Designing a nanobody against a VOC domain-containing protein

How does a binder grip a surface where acidic side chains, which prefer water, lie beside aromatic rings and hydrocarbon, which prefer burial? That is the problem this site on a VOC domain-containing protein poses for a nanobody. All structures and outcomes here are computed, and none is measured.

Target sequence: MADYFTHFSCLLDVGTPENAARALDLYNRLSEAGASEEPPSEGFLLSIQPEHGGTQLWMHDDVTGDPERLIQFVKRCATEFGLSGRWGFQYANTCSKPRLDGFGGGAHVLDLATGETVDWIYTDGWLDQTLSDEGGPL

Starting nanobody: QVQLQESGGGLVQAGGSLRLSCVASGRTSSIYENVWFRQAPGKERKFVAAIMGGLTGYAESVKGRFTISRDNAKNTVHLQMNSLKPEDTAVYYCHSRSRYDHGHYWGKGTQVTVSS

Computed backbone of the complex, before any changes:
């Protein structure tokens, strides 16, 4: 039986150690609420990195992850802590067996102040456009 | 475990607008990514637009004319298509990925025909 996976590992700077503690508290509350969902999930693991004054959150999957929950969490942090600048991450899609549709991924960048997309590289889309001479990147 | 059904296609004059919908049923809470593709007669299926976590991406040929959105309460993804051109004529397919499923999910497609 084939299984599909999504992997990511990224950092978010929340500006202060107090914001990092608040972000961890928010994450724990969301994890508790998500445990009763179908399927149950927070969709990623989070830890506060001690480097750089304790303001950075490391967010990553465990076997597989939910990049939608990751994005939603980052947007919520940005709003609640007044973050600005750009944030992004990349993700990989894989499969336990070799399949034509078993590999892919992309990268997102968003504007933290607005929550809007700066750019999204979707590898299937980029490949399609580049092979067909339809113009620039996604 | 997820079923997708497109609707909203039809015949429209160039310059007109259509709004496509893709309704998901089944284990919809596991869906994290939604994509529209299109396939013109005699051509390969091509990427149109994608949405994940409220973030969006578009093929260059549709930027500024098409808008993808998702209504989580209704498990529905929309594609608003404005300023339609004859080259937008295609069957439009809804696609989703589930974080806990074993595959890709596709709708059966909806025909969009843009007349000059």
């Amino acid at each position: 039986m084939a299984d599909y996976f999504t992997h990511f590992s990224c950092l978010l700077d929340v500006g202060t150690p107090e914001n990092a503690a608040r972000a961890l508290d928010l994450y724990n509350r969301l994890s508790e609420a998500g445990a009763s969902e179908e399927p149950p999930s927070e969709g990623f693991l989070l830890s506060i990195q001690p480097e750089h004054g304790g303001t950075q959150l490391w967010m990553h999957d465990d076997v597989t992850g939910d990049p939608e929950r990751l994005i939603q969490f980052v947007k919520r942090c940005a709003t609640e802590f007044g973050l600005s600048g750009r944030w992004g991450f990349q993700y990989a899609n894989t499969c336990s067996k070799p399949r034509l549709d078993g590999f892919g991924g992309g990268a997102h960048v968003l504007d933290l102040a607005t929550g809007e997309t700066v750019d999204w590289i979707y590898t299937d889309g980029w490949l399609d456009q580049t092979l067909s001479d339809e113009g620039g990147p996604l | 475990q997820v079923q997708l059904q497109e609707s909203g296609g039809g015949l429209v004059q160039a310059g007109g607008s259509l709004r496509l919908s893709c309704v998901a049923s089944g284990r919809t809470s596991s869906i994290y990514e939604n994509v529209w593709f299109r396939q013109a007669p005699g051509k390969e299926r091509k990427f149109v637009a994608a949405i994940m976590g409220g973030l969006t991406g578009y093929a260059e040929s549709v930027k500024g004319r098409f808008t993808i959105s998702r209504d989580n309460a209704k498990n529905t993804v929309h594609l608003q298509m404005n300023s339609l051109k004859p080259e937008d004529t295609a069957v439009y397919y809804c696609h989703s990925r589930s974080r806990y499923d074993h595959g890709h999910y596709w709708g059966k497609g909806t025909q969009v025909t843009v007349s000059s």

Numbering is sequential along each chain and follows no antibody scheme. Each candidate changes the binder and is compared with the reference, the best design so far.

1. What happens with E33Q in CDR1 and H102G in CDR3? Result: predicted binding is far weaker. Binder E33 only grazes target Y91, W120 and Y122, as binder H102 does target Y4. These faint contacts do not explain the loss, and the candidate cannot be placed reliably.

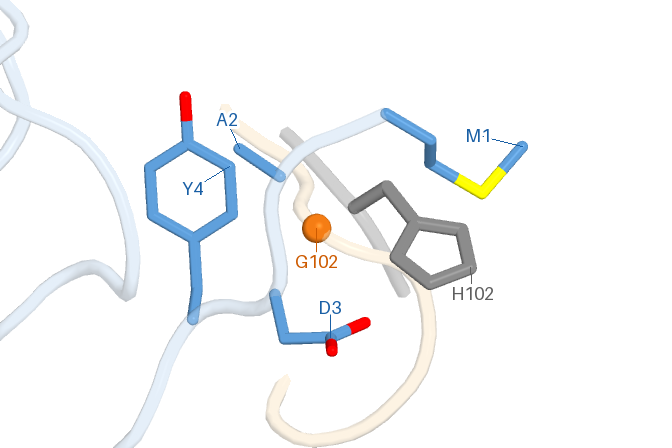
H102G near target D3 and Y4, with the old side chain gray, the new one orange and target residues blue. Each close-up shows one of several predicted models, with close polar atoms joined by dashes; a bond that most other predictions lack is treated as absent in the text.

2. Does L55I, a swap of isomers in CDR2, matter? Result: predicted affinity falls. Leucine rests against target I71, K75, H108, L110 and T117. Branching nearer the backbone may fit poorly there, though no dependable structure shows it.

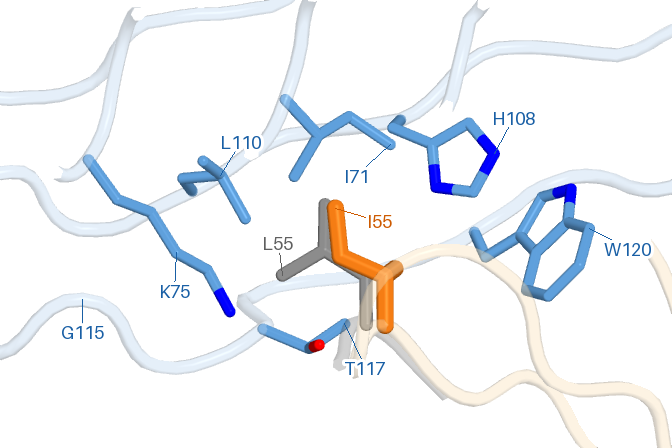
L55I among target I71, H108, L110 and T117.

3. What about H102Y? Result: predicted binding is stronger, and this becomes the reference. Where histidine only brushes target Y4, tyrosine lies against target D3, F5 and T64, with a backbone-to-backbone hydrogen bond to Y4. This anchoring probably outweighs the contacts binder H104 loses with target D101.

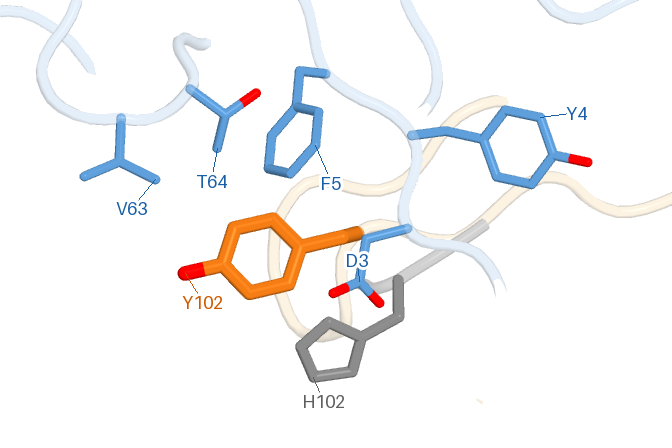
H102Y beside target D3, Y4, F5 and T64, with the old binder laid onto the new pose.

4. How do Y32W and V35T fare in CDR1? Result: the candidate comes out far behind in the prediction. Binder Y32 hydrogen-bonds to target T6 and touches D66 and P67, while binder V35 skims target Y122. Tryptophan may be too bulky, but no reliable pose emerges and neither change is isolated.

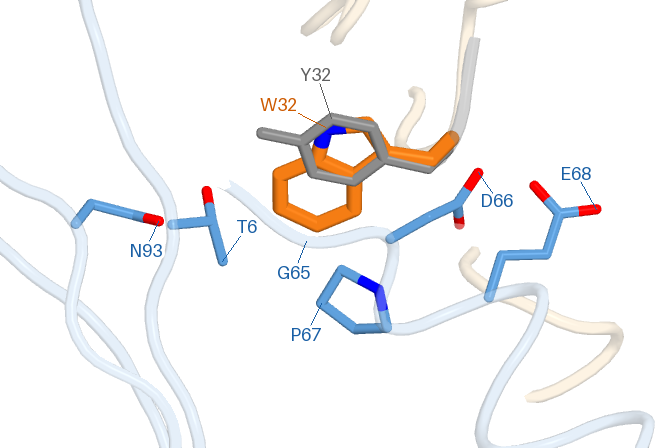
Y32W near target T6, D66 and P67.

5. What follows from M52K and L55Q in CDR2? Result: computed binding goes down sharply. Binder M52 and L55 together cover a largely hydrophobic patch that includes target P67, I71, Y91, L110 and W120. Burying a charge and an amide there is probably costly, although the candidate's placement is uncertain.

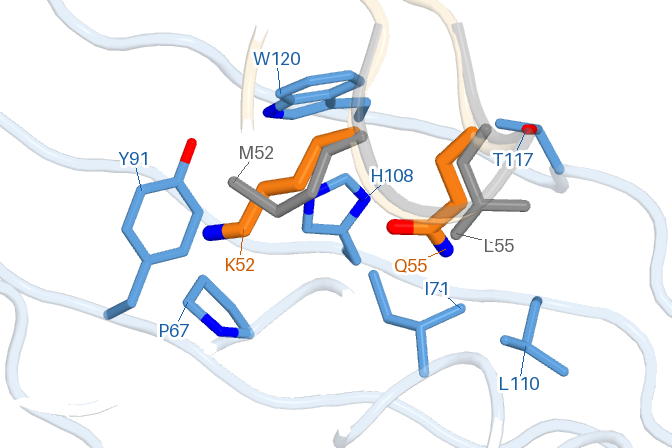
M52K and L55Q near target I71, Y91 and W120, with the candidate laid onto the earlier pose.

6. And S29Q in CDR1 with L55F? Result: the predicted effect is strongly negative. Glutamine hydrogen-bonds to the backbone of target E38, which serine hardly reaches, and phenylalanine adds target V109 and W120 to leucine's contacts. However, binder T56 loses its backbone hydrogen bond to target T117, so the ring may be displacing the loop.

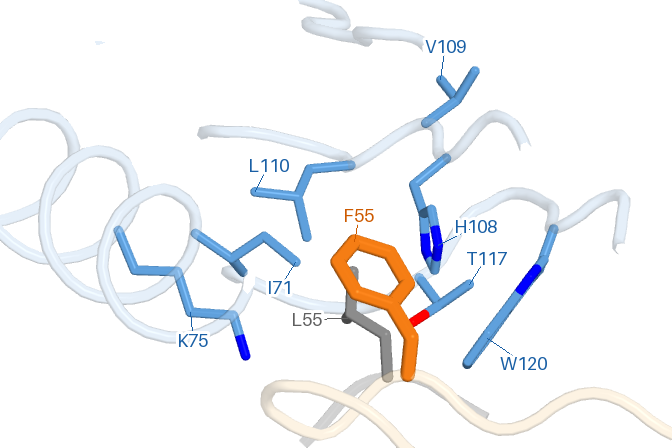
L55F among target V109, T117 and W120.

7. What if L55G accompanies G57L? Result: predicted affinity rises, and both changes enter the reference. Glycine gives up most of the packing at binder position 55, while the new leucine covers target W120 and Y122, where the old glycine scarcely meets W120. Hydrocarbon may be more useful on these rings, but neither change can be credited alone.

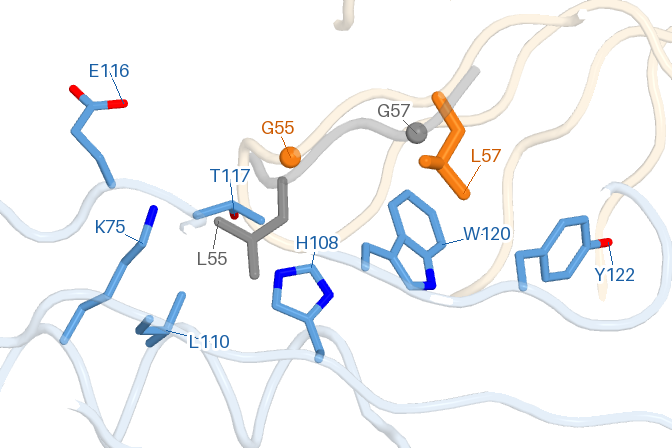
L55G and G57L near target H108, T117, W120 and Y122.

8. Where do Y32L and M52H lead? Result: predicted affinity falls steeply. Leucine cannot keep tyrosine's hydrogen bond to target T6, and histidine is more polar and rigid than the methionine lying on target P67, I71, Y91 and W120. With no trustworthy pose, either could be responsible.

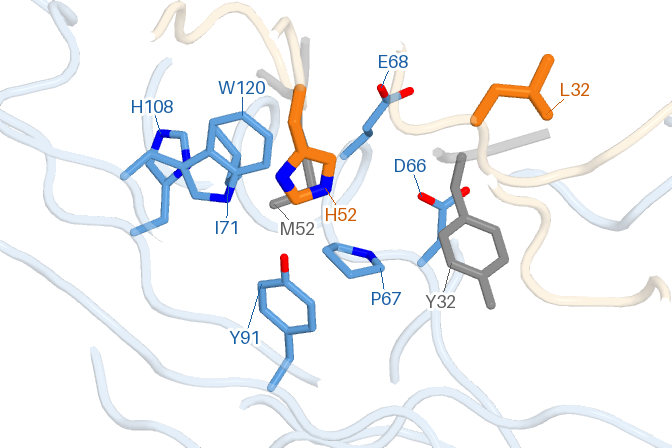
M52H and Y32L near target D66, P67, I71 and Y91.

9. What do E33M and, in CDR3, R97P do? Result: computed binding is about level, so the reference stays. Methionine trades a hydrogen bond to target Y122 for packing against Y91, W120 and Y122, while proline loses arginine's contact with target N93. The effects may cancel.

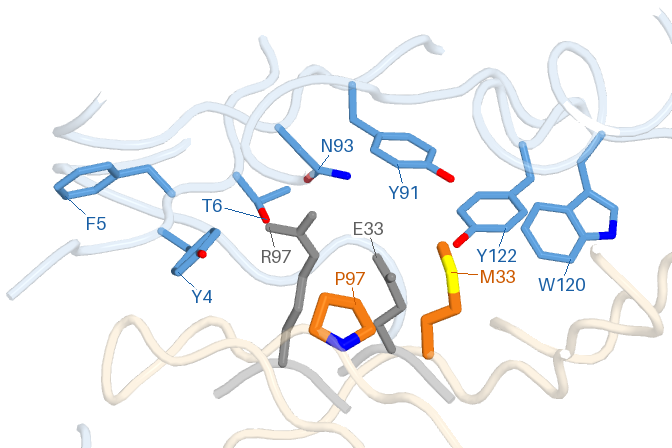
E33M and R97P near target Y91, N93, W120 and Y122.

10. Do the added charges of S30K and Y58D count? Result: predicted affinity is essentially unchanged, and neither is kept. Lysine retains serine's contact with target P39 and forms a salt bridge with E37, perhaps offset by the target's nearby R69. Binder position 58 has little contact before or after.

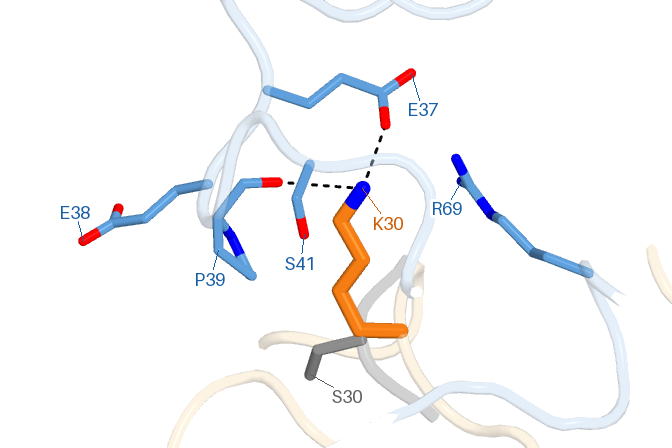
S30K near target E37, P39 and R69.

11. How does R27K in CDR1 compare? Result: it ties in the prediction, and arginine stays. Both side chains form a salt bridge with target E38, suggesting that either positive group serves.

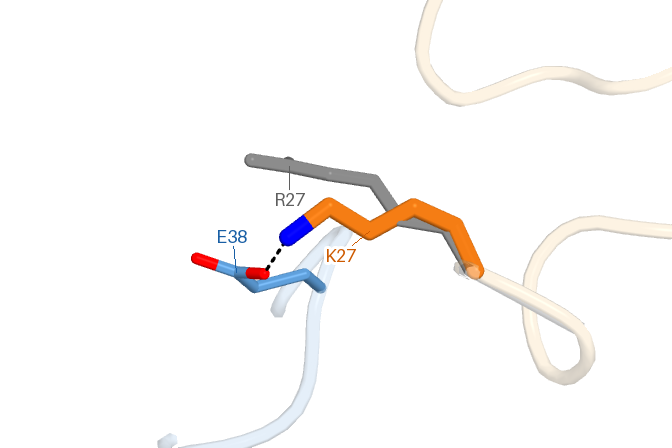
R27K beside target E38.

12. What comes of R97Y? Result: the predicted effect is about neutral, and the reference stands. Tyrosine keeps arginine's contact with target N93 and adds Y4, but the extra packing brings no evident benefit.

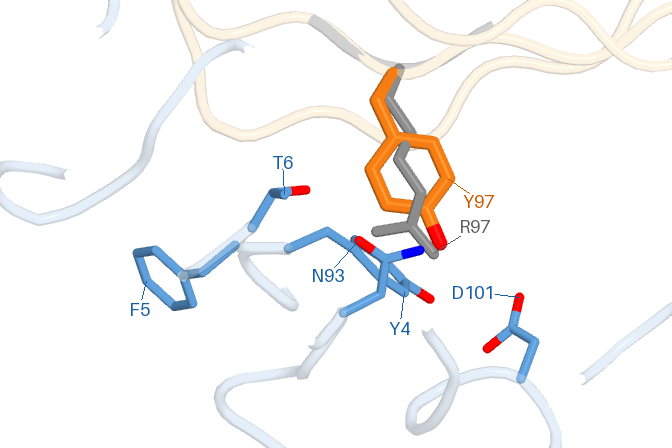
R97Y near target Y4 and N93.

13. What happens when R99V removes a charge from CDR3? Result: computed binding hardly moves, and the change is dropped. Arginine forms a salt bridge with target D66 and hydrogen bonds with S41, whereas valine simply leans on target T64 and D66. Relief of repulsion from target R69 may compensate.

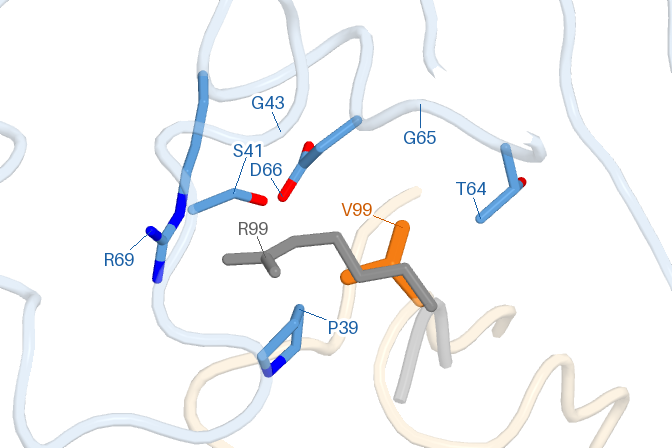
R99V among target S41, T64, D66 and R69.

14. How about S30A with V35F? Result: predicted binding is weaker. Alanine loses serine's contact with target P39. Phenylalanine meets target Y122 as valine does, but binder framework residues K46 and F47 no longer pack against target D128. The larger ring may shift the framework, though either change could contribute.

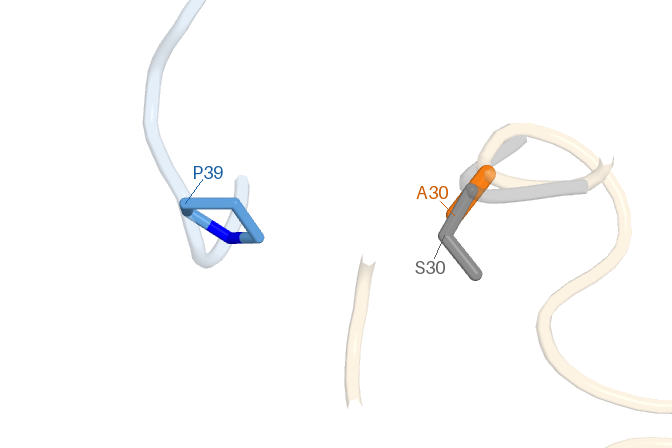
S30A beside target P39.

15. What is the effect of S29N with Y32I? Result: predicted affinity holds about steady, and the reference remains. Hydrogen bonds to target E38, R69 and T6 disappear, and isoleucine touches only target D66. New bonds from binder R97 to target F5 and N93 may make up the difference.

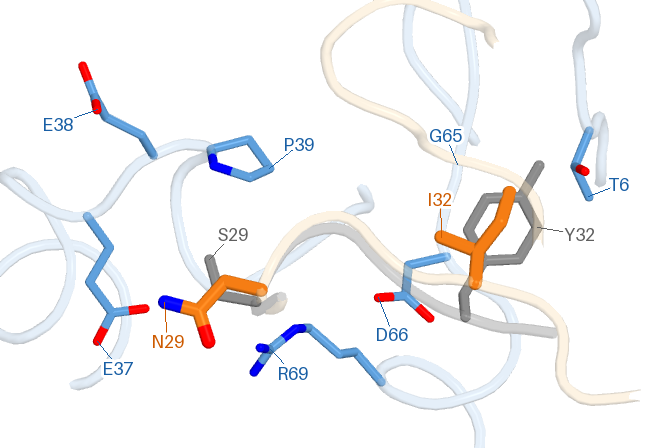
Y32I and S29N near target T6, E38, D66 and R69.

16. And Y32H with H104S in CDR3? Result: the candidate comes out ahead in the prediction and becomes the reference. Binder H32 keeps the packing against target T6, D66 and P67, and binder S104 that against target Y4, although hydrogen bonds to target T6 and D101 go. Binder R97 gains contacts with target Y4 and T94, so the smaller pair may let neighbours settle closer.

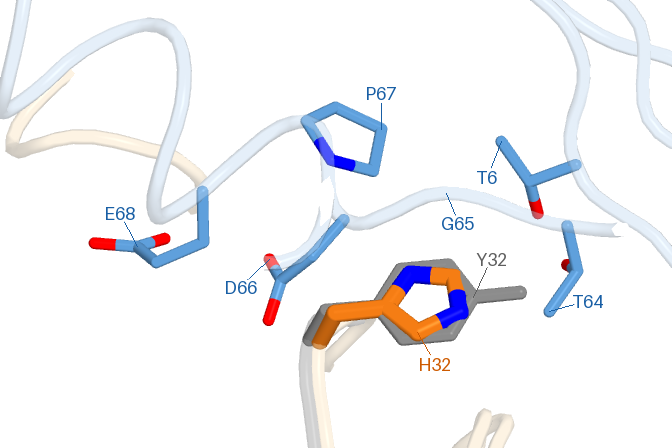
Y32H near target T6, D66 and P67.

17. What does M52W bring? Result: computed binding goes down. Tryptophan keeps methionine's partners and adds target E68 and F89, but binder G53 loses its backbone hydrogen bond to E68. A flexible chain probably fits this spot better than a broad ring.

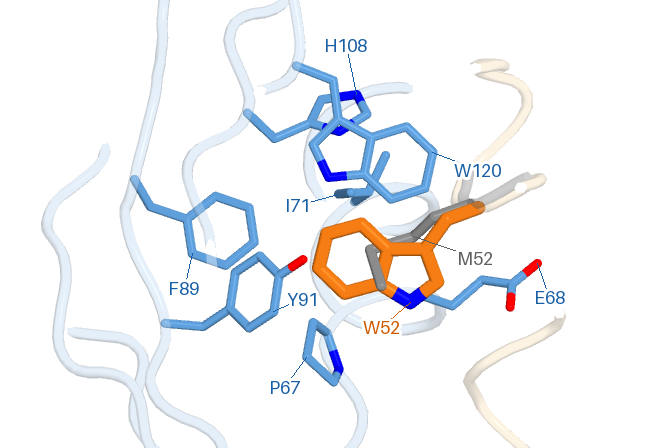
M52W among target E68, I71, F89 and W120.

18. Does Y102R make a difference? Result: predicted binding is much the same, and tyrosine stays. Arginine keeps the backbone bond to target Y4 and the packing against D3 and F5. Its salt bridge with target D3 may balance the lost contacts with V63 and T64.

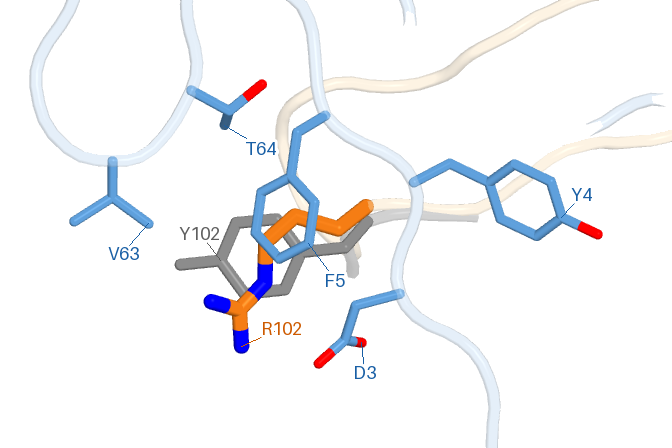
Y102R beside target D3, Y4 and F5.

The best design is candidate 16, which carries Y32H, L55G, G57L, H102Y and H104S. Its predicted binding is far stronger than that of the start, and its interface is modelled with confidence.

Final nanobody: QVQLQESGGGLVQAGGSLRLSCVASGRTSSIHENVWFRQAPGKERKFVAAIMGGGTLYAESVKGRFTISRDNAKNTVHLQMNSLKPEDTAVYYCHSRSRYDYGSYWGKGTQVTVSS

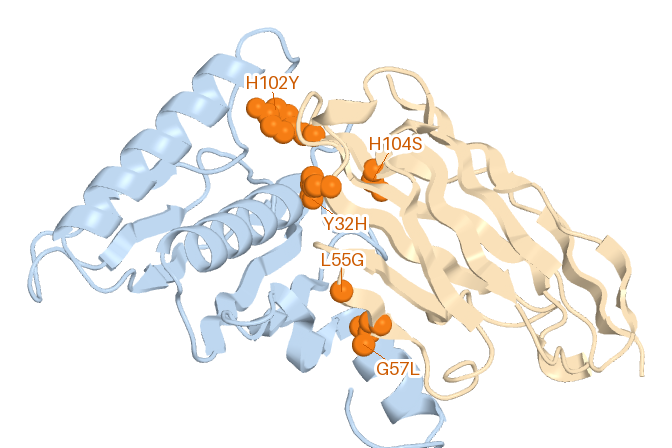
The whole final complex, with the target pale blue, the binder pale orange and side chains that differ from the start as orange spheres.

What, then, does this target want? In CDR2, the predictions favor flexible, nonpolar M52 against target P67, I71, Y91 and W120, and L57, paired with G55, over target W120 and Y122. At binder position 102 they favor tyrosine or arginine, reaching along target D3 and F5 while the backbone bonds to Y4. They also favor the smaller binder pair H32 and S104.

Around this core, binder R27 and R99 pair with target E38 and D66, binder R97 meets target Y4 and N93, and framework F47 rests on target Y122. The predictions tolerate lysine at binder position 27, tyrosine at 97 and valine at 99. They disfavor M52W and L55I and, on the evidence of paired changes only, lysine or histidine at 52, glutamine or phenylalanine at 55, tryptophan or leucine at 32, and threonine or phenylalanine at 35. In CDR2 especially, they argue against bulk that gains contacts at the cost of a backbone hydrogen bond.